The binder covers a largely helical surface of a Skp1-related protein from Steinernema, where exposed nonpolar side chains lie among charged and polar ones. Every structure here is computed, and each outcome reflects a predicted assessment of the interface rather than a measured affinity.

Target sequence: MTTFRLQSKDGELVEISSEALQQSITLRTMIEGTDLESGDTPIPLDNLDGATIRKVVEWCEKHKKDAEPQPEPSEPGPKPAQPPFDMTPWDRQFLGVDAISIPEMATLIQAANYLDIPLLYKYCCKRIFLDYIKDRSVEQLRAVFEPREESAPPNN

Starting binder, a 65-residue minibinder: SDRRRFDEAIRSLSSFIRRVKRRQRENGLPDDDDNFVDQMTDDDFAEFRSLPIIILSLYLILRAQ

The binder's first helix lies against target Ile133, Val138, Leu141 and Phe145. Its second meets target Phe85 and Phe129, and its third runs past target Tyr121 and Cys125 toward Ala106 and Pro103. Each candidate is made from, and compared with, the current lead, which at first is the starting design.

We begin with R3Q/I10V in the first helix. Binder Arg3 forms a salt bridge with target Glu146, and binder Ile10 rests on target Val138 and Leu141. The predicted effect is negative. Gln3 finds no stable partner, and the shorter Val10 retains only Leu141. Either the lost charge pair or the reduced packing could be responsible.

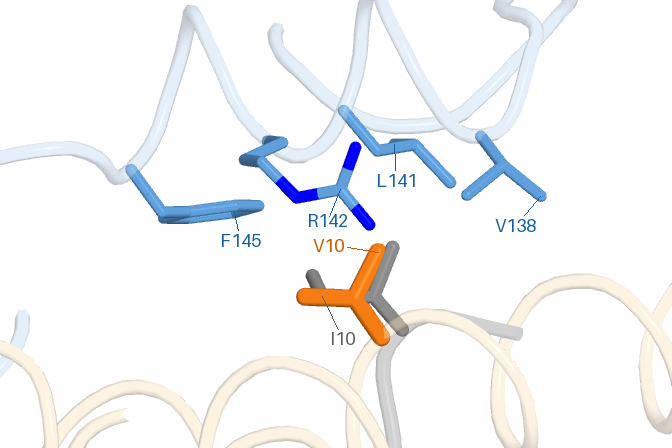
I10V near target Val138, Leu141, Arg142 and Phe145, with the old side chain in gray, the new one in orange and target residues in blue. These views use one predicted model apiece and draw its polar contacts as dashes; the discussion ignores those that don't recur across predictions.

L56K/S57E introduces charges into the third helix, where binder Leu56 touches target Ala106 and Phe145 and binder Ser57 hydrogen-bonds to target Gln110. The pair is predicted to be harmless, but brings no gain and is not kept. The binder shifts, leaving Lys56 without a lasting contact and Glu57 just grazing Phe145. Binder Arg49 gains a hydrogen bond to target Asn113, so the new pose may offset the losses.

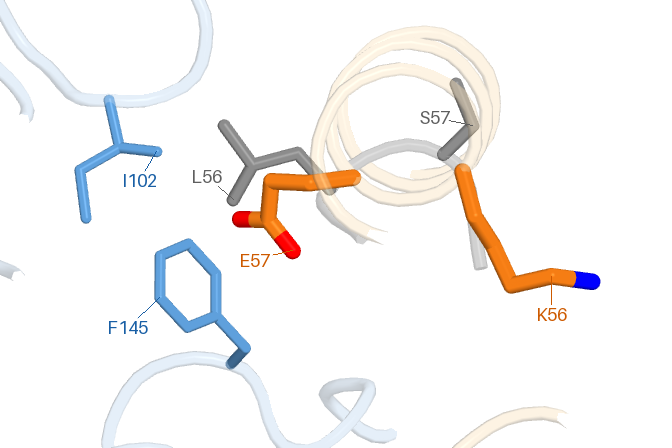
L56K/S57E near target Ile102 and Phe145, with the old binder laid onto the new pose.

In F6K/R49K, the outgoing binder residues are Phe6, which lies on target Phe145, and Arg49, which contacts target Tyr121 through packing and a backbone hydrogen bond. Predicted affinity decreases. In an altered pose, Lys6 pairs with target Glu146, while Lys49 holds Tyr121 and adds Asn113. Binder residues 6 and 55 both leave Phe145, and the salt bridge may be poor compensation for that nonpolar packing.

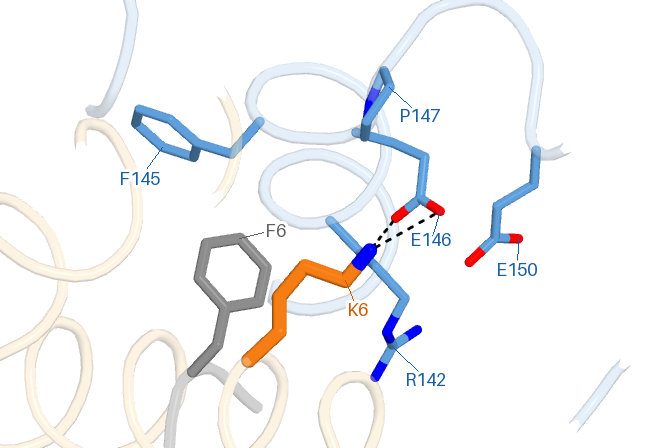
F6K beside target Arg142, Phe145, Glu146 and Pro147.

F36W enlarges the second-helix ring that sits against target Phe129. The calculation disfavors it, although Trp36 still touches Phe129. Binder Ile17 loses target Ile133, which hints that the larger ring disturbs neighboring packing, but the contacts give no firm explanation.

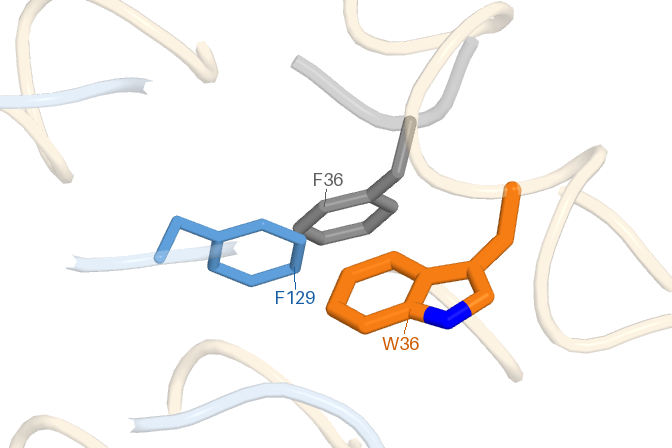
F36W against target Phe129.

S57H replaces the small binder side chain that hydrogen-bonds to target Gln110. Predicted affinity is essentially unchanged, and the current lead stays. His57 only brushes Gln110, and binder Ile53 loses touch with it too. The serine's hydrogen bond therefore appears dispensable.

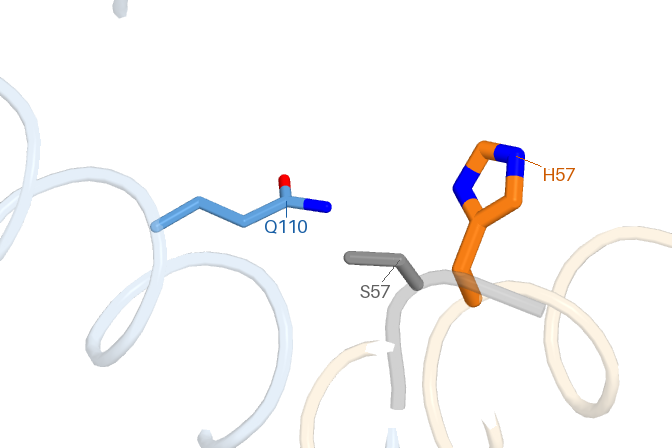
S57H beside target Gln110.

F6R changes only the binder's Phe6, the ring resting on target Phe145. This replacement is predicted to be harmful. Arg6 still lies along Phe145, but the binder moves and loses contacts, including the salt bridge from its Arg3 to target Glu146. Taken with the lysine candidate, this suggests that a positive charge suits the site less well than a nonpolar side chain.

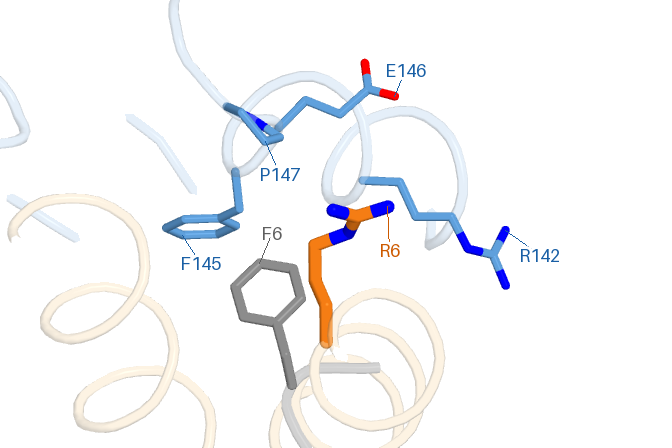
F6R among target Arg142, Phe145, Glu146 and Pro147.

Near the end of the third helix, L62I alters a leucine that touches target Pro147. The predicted effect is neutral, and the replacement is not adopted. Ile62 makes the same contact, so this peripheral site seems indifferent to where the side chain branches.

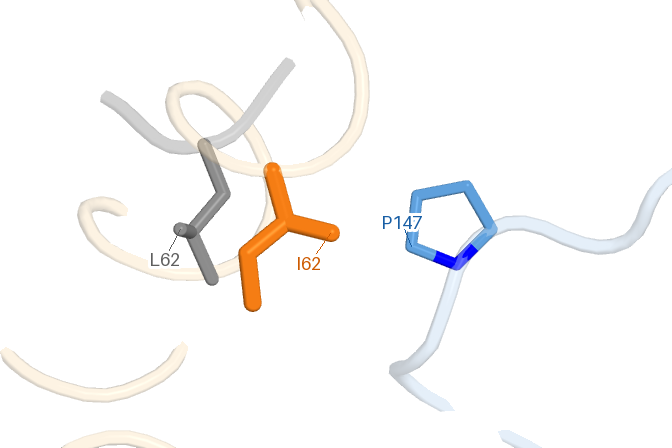
L62I next to target Pro147.

F36H puts a smaller, more polar ring in place of the binder phenylalanine that meets target Phe129. Predicted affinity falls. His36 has no consistent contact with the target, and packing gained elsewhere apparently does not make up for it. With tryptophan also disfavored, phenylalanine seems the best match in size and nonpolar character among these rings.

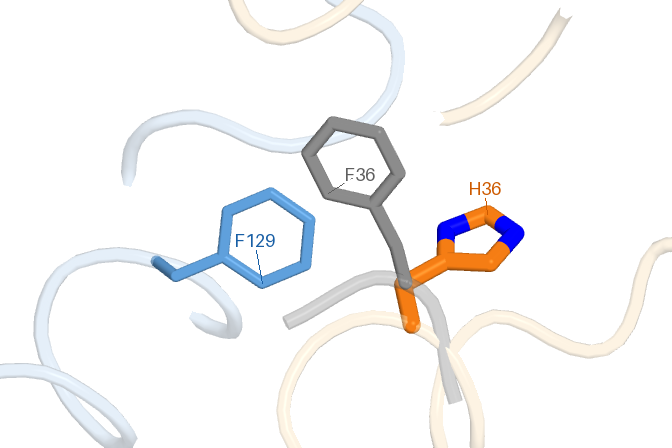
F36H near target Phe129.

L56K now appears alone, removing the binder leucine that contacts target Ala106 and Phe145. It is disfavored by the calculation. Lys56 again finds no partner, the pose changes, and binder Ile17 comes away from target Phe129 and Ile133. Burying a charge on this nonpolar patch is probably costly. The earlier neutral result suggests that Glu57 can offset the cost, though the contacts do not show how.

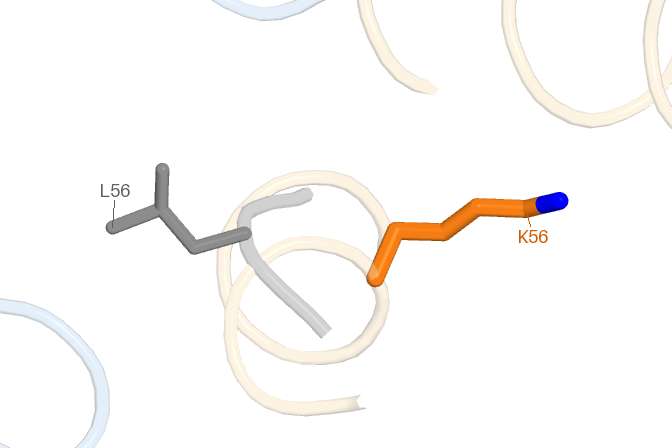
L56K with the old binder laid onto the new pose and no target residue near enough to be drawn.

D34E/R49Y spans the second and third helices. Binder Asp34 only skims target Lys126 and Leu130, while binder Arg49 has its packing and backbone hydrogen bond with target Tyr121. The predicted effect is positive, and this candidate becomes the current lead. Tyr49 preserves the hydrogen bond and lies against target Lys122 and Cys125. Glu34 makes no persistent contact, but neighboring binder Asp33 gains a salt bridge to target Lys134. Either change could contribute.

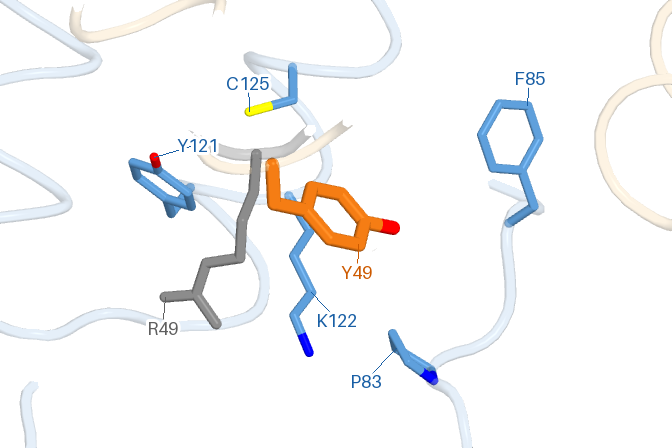
R49Y among target Phe85, Tyr121, Lys122 and Cys125.

I53L moves the branch point of a binder side chain that, in the current lead, touches target Ile109, Asn113 and Tyr121. Predicted affinity increases, so Leu53 is carried forward. It keeps those partners and also reaches Gln110, while binder Leu56 gains Ile109. Leucine's shape probably fits this site better, and it is also more comfortable in a helix than isoleucine.

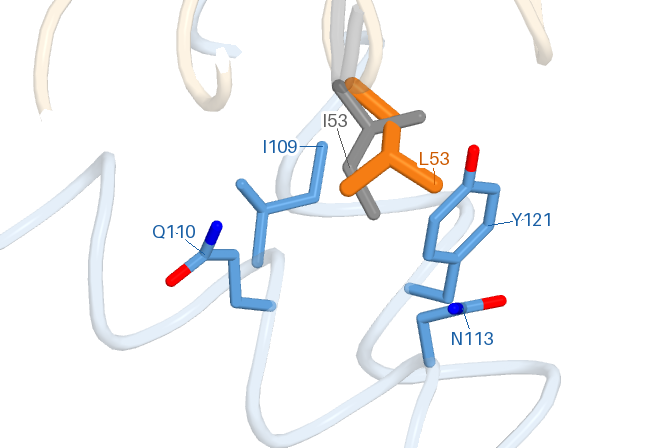
I53L among target Ile109, Gln110, Asn113 and Tyr121.

S14K/L53V changes binder Ser14, which scarcely reaches target Val138 and Leu141, along with the leucine just placed among target Ile109, Gln110, Asn113 and Tyr121. The combination is predicted to be harmful. The binder shifts, and Lys14 hydrogen-bonds to the backbone of target Arg136 and rests on Leu141. Val53, however, retains only a faint touch on Gln110. The underfilled site is the likelier cause, though the replacements are not separated.

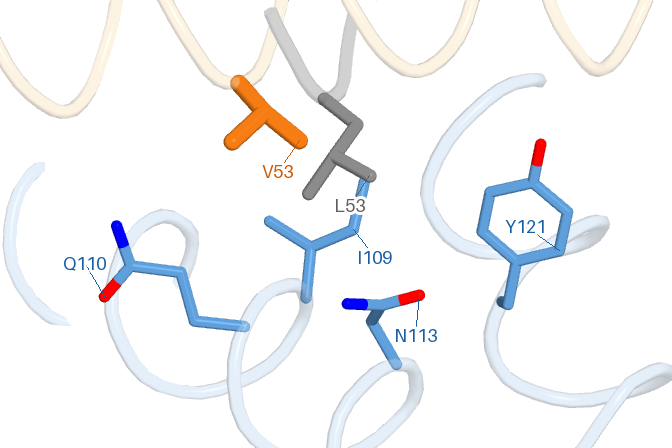
L53V near target Ile109, Gln110, Asn113 and Tyr121.

L56F places a ring where binder Leu56 now contacts target Met105, Ala106, Ile109, Ile128 and Phe145. The predicted effect is negative. Phe56 keeps these partners except Ile109, and binder Lys21 loses a salt bridge to target Asp135. Nonpolar character alone seems insufficient, perhaps because a rigid ring cannot adapt to this pocket.

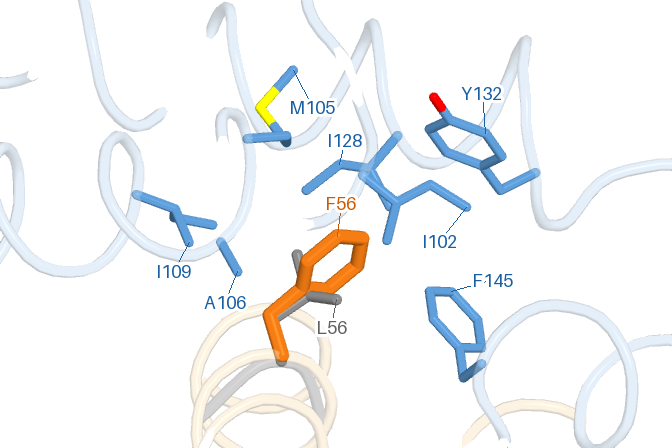
L56F among target Met105, Ala106, Ile109, Ile128 and Phe145.

L53M substitutes an unbranched chain for the binder leucine touching target Ile109, Gln110, Asn113 and Tyr121. The calculation disfavors methionine here. The pose moves, and Met53 holds Ile109 and Gln110 but gives up Asn113 and Tyr121. Leucine's forked end appears better able to span both sides of the site.

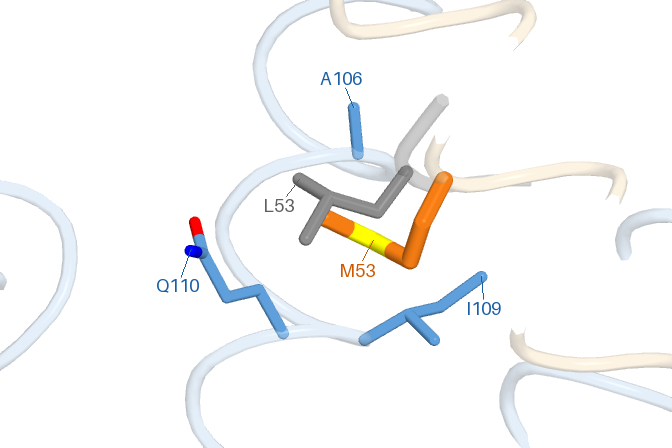
L53M near target Ala106, Ile109 and Gln110, with the old binder laid onto the new pose.

In L13T/D33N/V37L, binder Leu13 starts against target Ile133 and Leu141, Asp33 touches target Leu130 and pairs with Lys134, and Val37 rests on target Phe85. Predicted affinity stays about level, and the replacements are set aside. Thr13 meets Phe129 and Ile133, Asn33 meets Phe85 and Leu130 without the salt bridge, and Leu37 keeps Phe85. Binder Phe36 leaves Phe129 as binder Phe16 arrives there, so gains and losses may cancel.

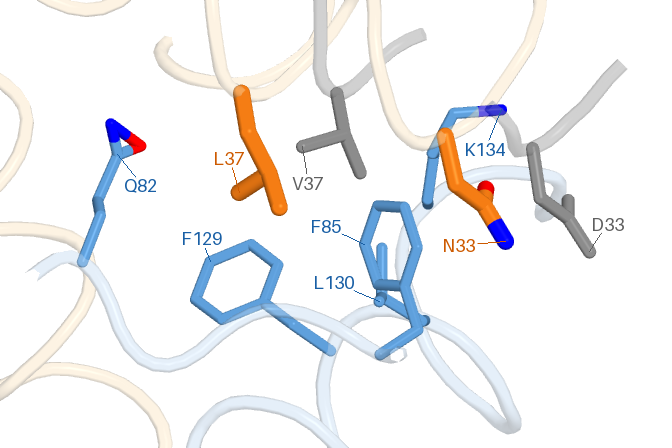
D33N/V37L near target Phe85, Phe129, Leu130 and Lys134.

I10L/L56M involves binder Ile10, now touching only target Leu141, and binder Leu56, in the pocket of target Met105, Ala106, Ile109, Ile128 and Phe145. The pair is predicted to be helpful, and both enter the current lead. Leu10 extends to target Arg142, while Met56 keeps all the leucine's partners, including the Ile109 that phenylalanine lost. Longer reach at 10 and flexibility at 56 are both plausible explanations.

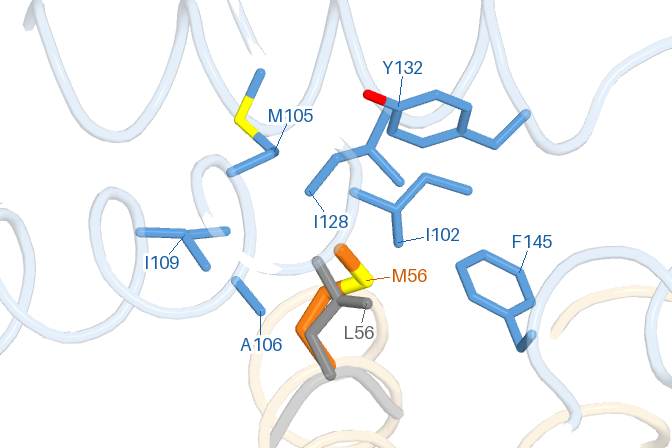
L56M among target Met105, Ala106, Ile109, Ile128 and Phe145.

L10V/Y59M shortens the binder leucine lying on target Leu141 and Arg142 and removes the binder tyrosine covering target Ile102, Pro103, Ala106 and Phe145. Predicted affinity decreases. Val10 trades Arg142 for Val138, and Met59 keeps only Ile102 and Phe145. Binder Arg63 also lets go of Pro103. The ring's broad coverage may be missed, but valine at 10 has appeared in a disfavored candidate before, so the cause remains shared or uncertain.

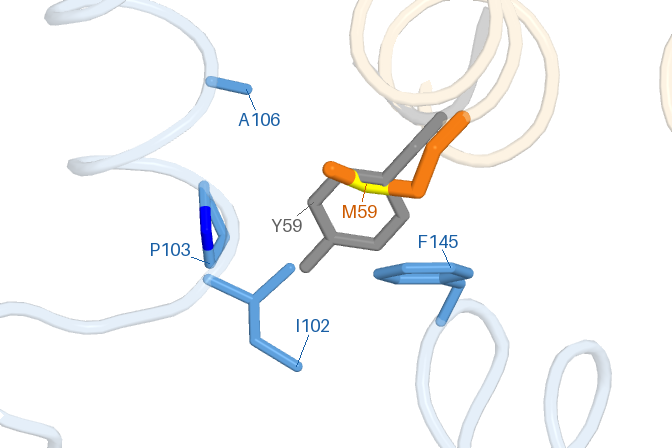
Y59M near target Ile102, Pro103, Ala106 and Phe145.

F6L/S14K/Y49K replaces binder Phe6, on target Phe145; Ser14, just within reach of target Val138; and Tyr49, which now rests on target Tyr121 and retains the backbone hydrogen bond. The candidate is favored by the calculation, and all its replacements are kept. Leu6 contacts Phe145 and Glu146 without adding charge. Lys14 lies across Val138 and Leu141 and hydrogen-bonds to the backbone of target Arg136, Lys49 preserves the Tyr121 contacts, and binder Glu34 gains a salt bridge to target Lys126. Both lysines appeared in disfavored candidates, perhaps because of the replacements accompanying them, but no single change can be credited here.

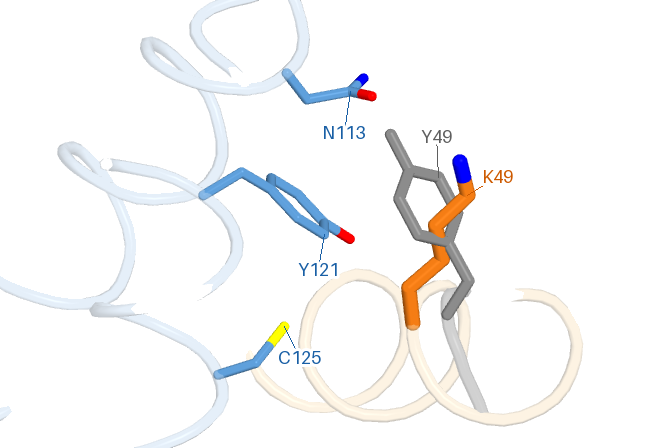
Y49K beside target Asn113, Tyr121 and Cys125.

This candidate is the best design overall. Relative to the start it carries F6L/I10L/S14K/D34E/R49K/I53L/L56M, its predicted improvement is large, and its interface is modelled with confidence.

Final sequence: SDRRRLDEALRSLKSFIRRVKRRQRENGLPDDDENFVDQMTDDDFAEFKSLPLIIMSLYLILRAQ

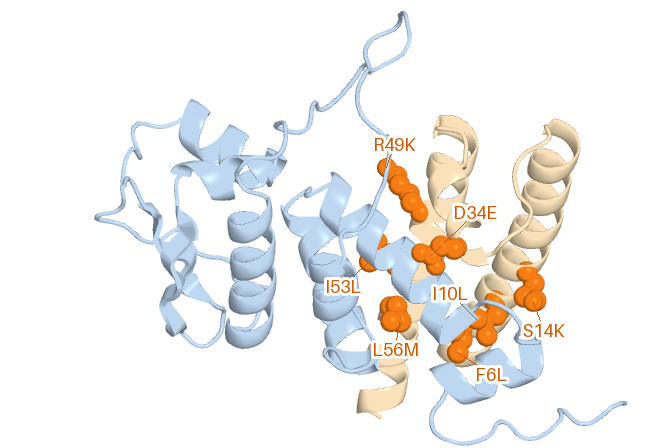
The whole final complex, with the target in pale blue, the binder in pale orange and side chains that differ from the start as orange spheres.

For this target, the predictions favor closely fitted nonpolar side chains along the binder's third helix. Leucine at 53, spanning target Ile109, Gln110, Asn113 and Tyr121, is the only gain traced to a single replacement. Position 56 suits a pliable nonpolar chain, methionine or leucine, in the pocket around target Ala106, Ile128 and Phe145. Tyrosine at 59 is worth retaining over target Ile102 and Pro103, although it was never changed alone.

In the other helices, the predictions favor phenylalanine at 36 against target Phe129, leucine or phenylalanine at 6 against target Phe145 and, less certainly, leucine at 10 against target Leu141. Charged binder residues sit around this packing: Lys14 reaches the backbone of target Arg136, Asp7 pairs with target Arg142, and Glu34 and Asp38 pair with target Lys126. Position 49 keeps its backbone hydrogen bond to target Tyr121 with arginine, tyrosine or lysine, and positions 57 and 62 tolerate the changes tried.

The calculations argue against a positive charge at 6, tryptophan or histidine at 36, methionine at 53, and phenylalanine or a lone lysine replacement at 56. Valine at 10 or 53 is also suspect, though each was tested only in combination.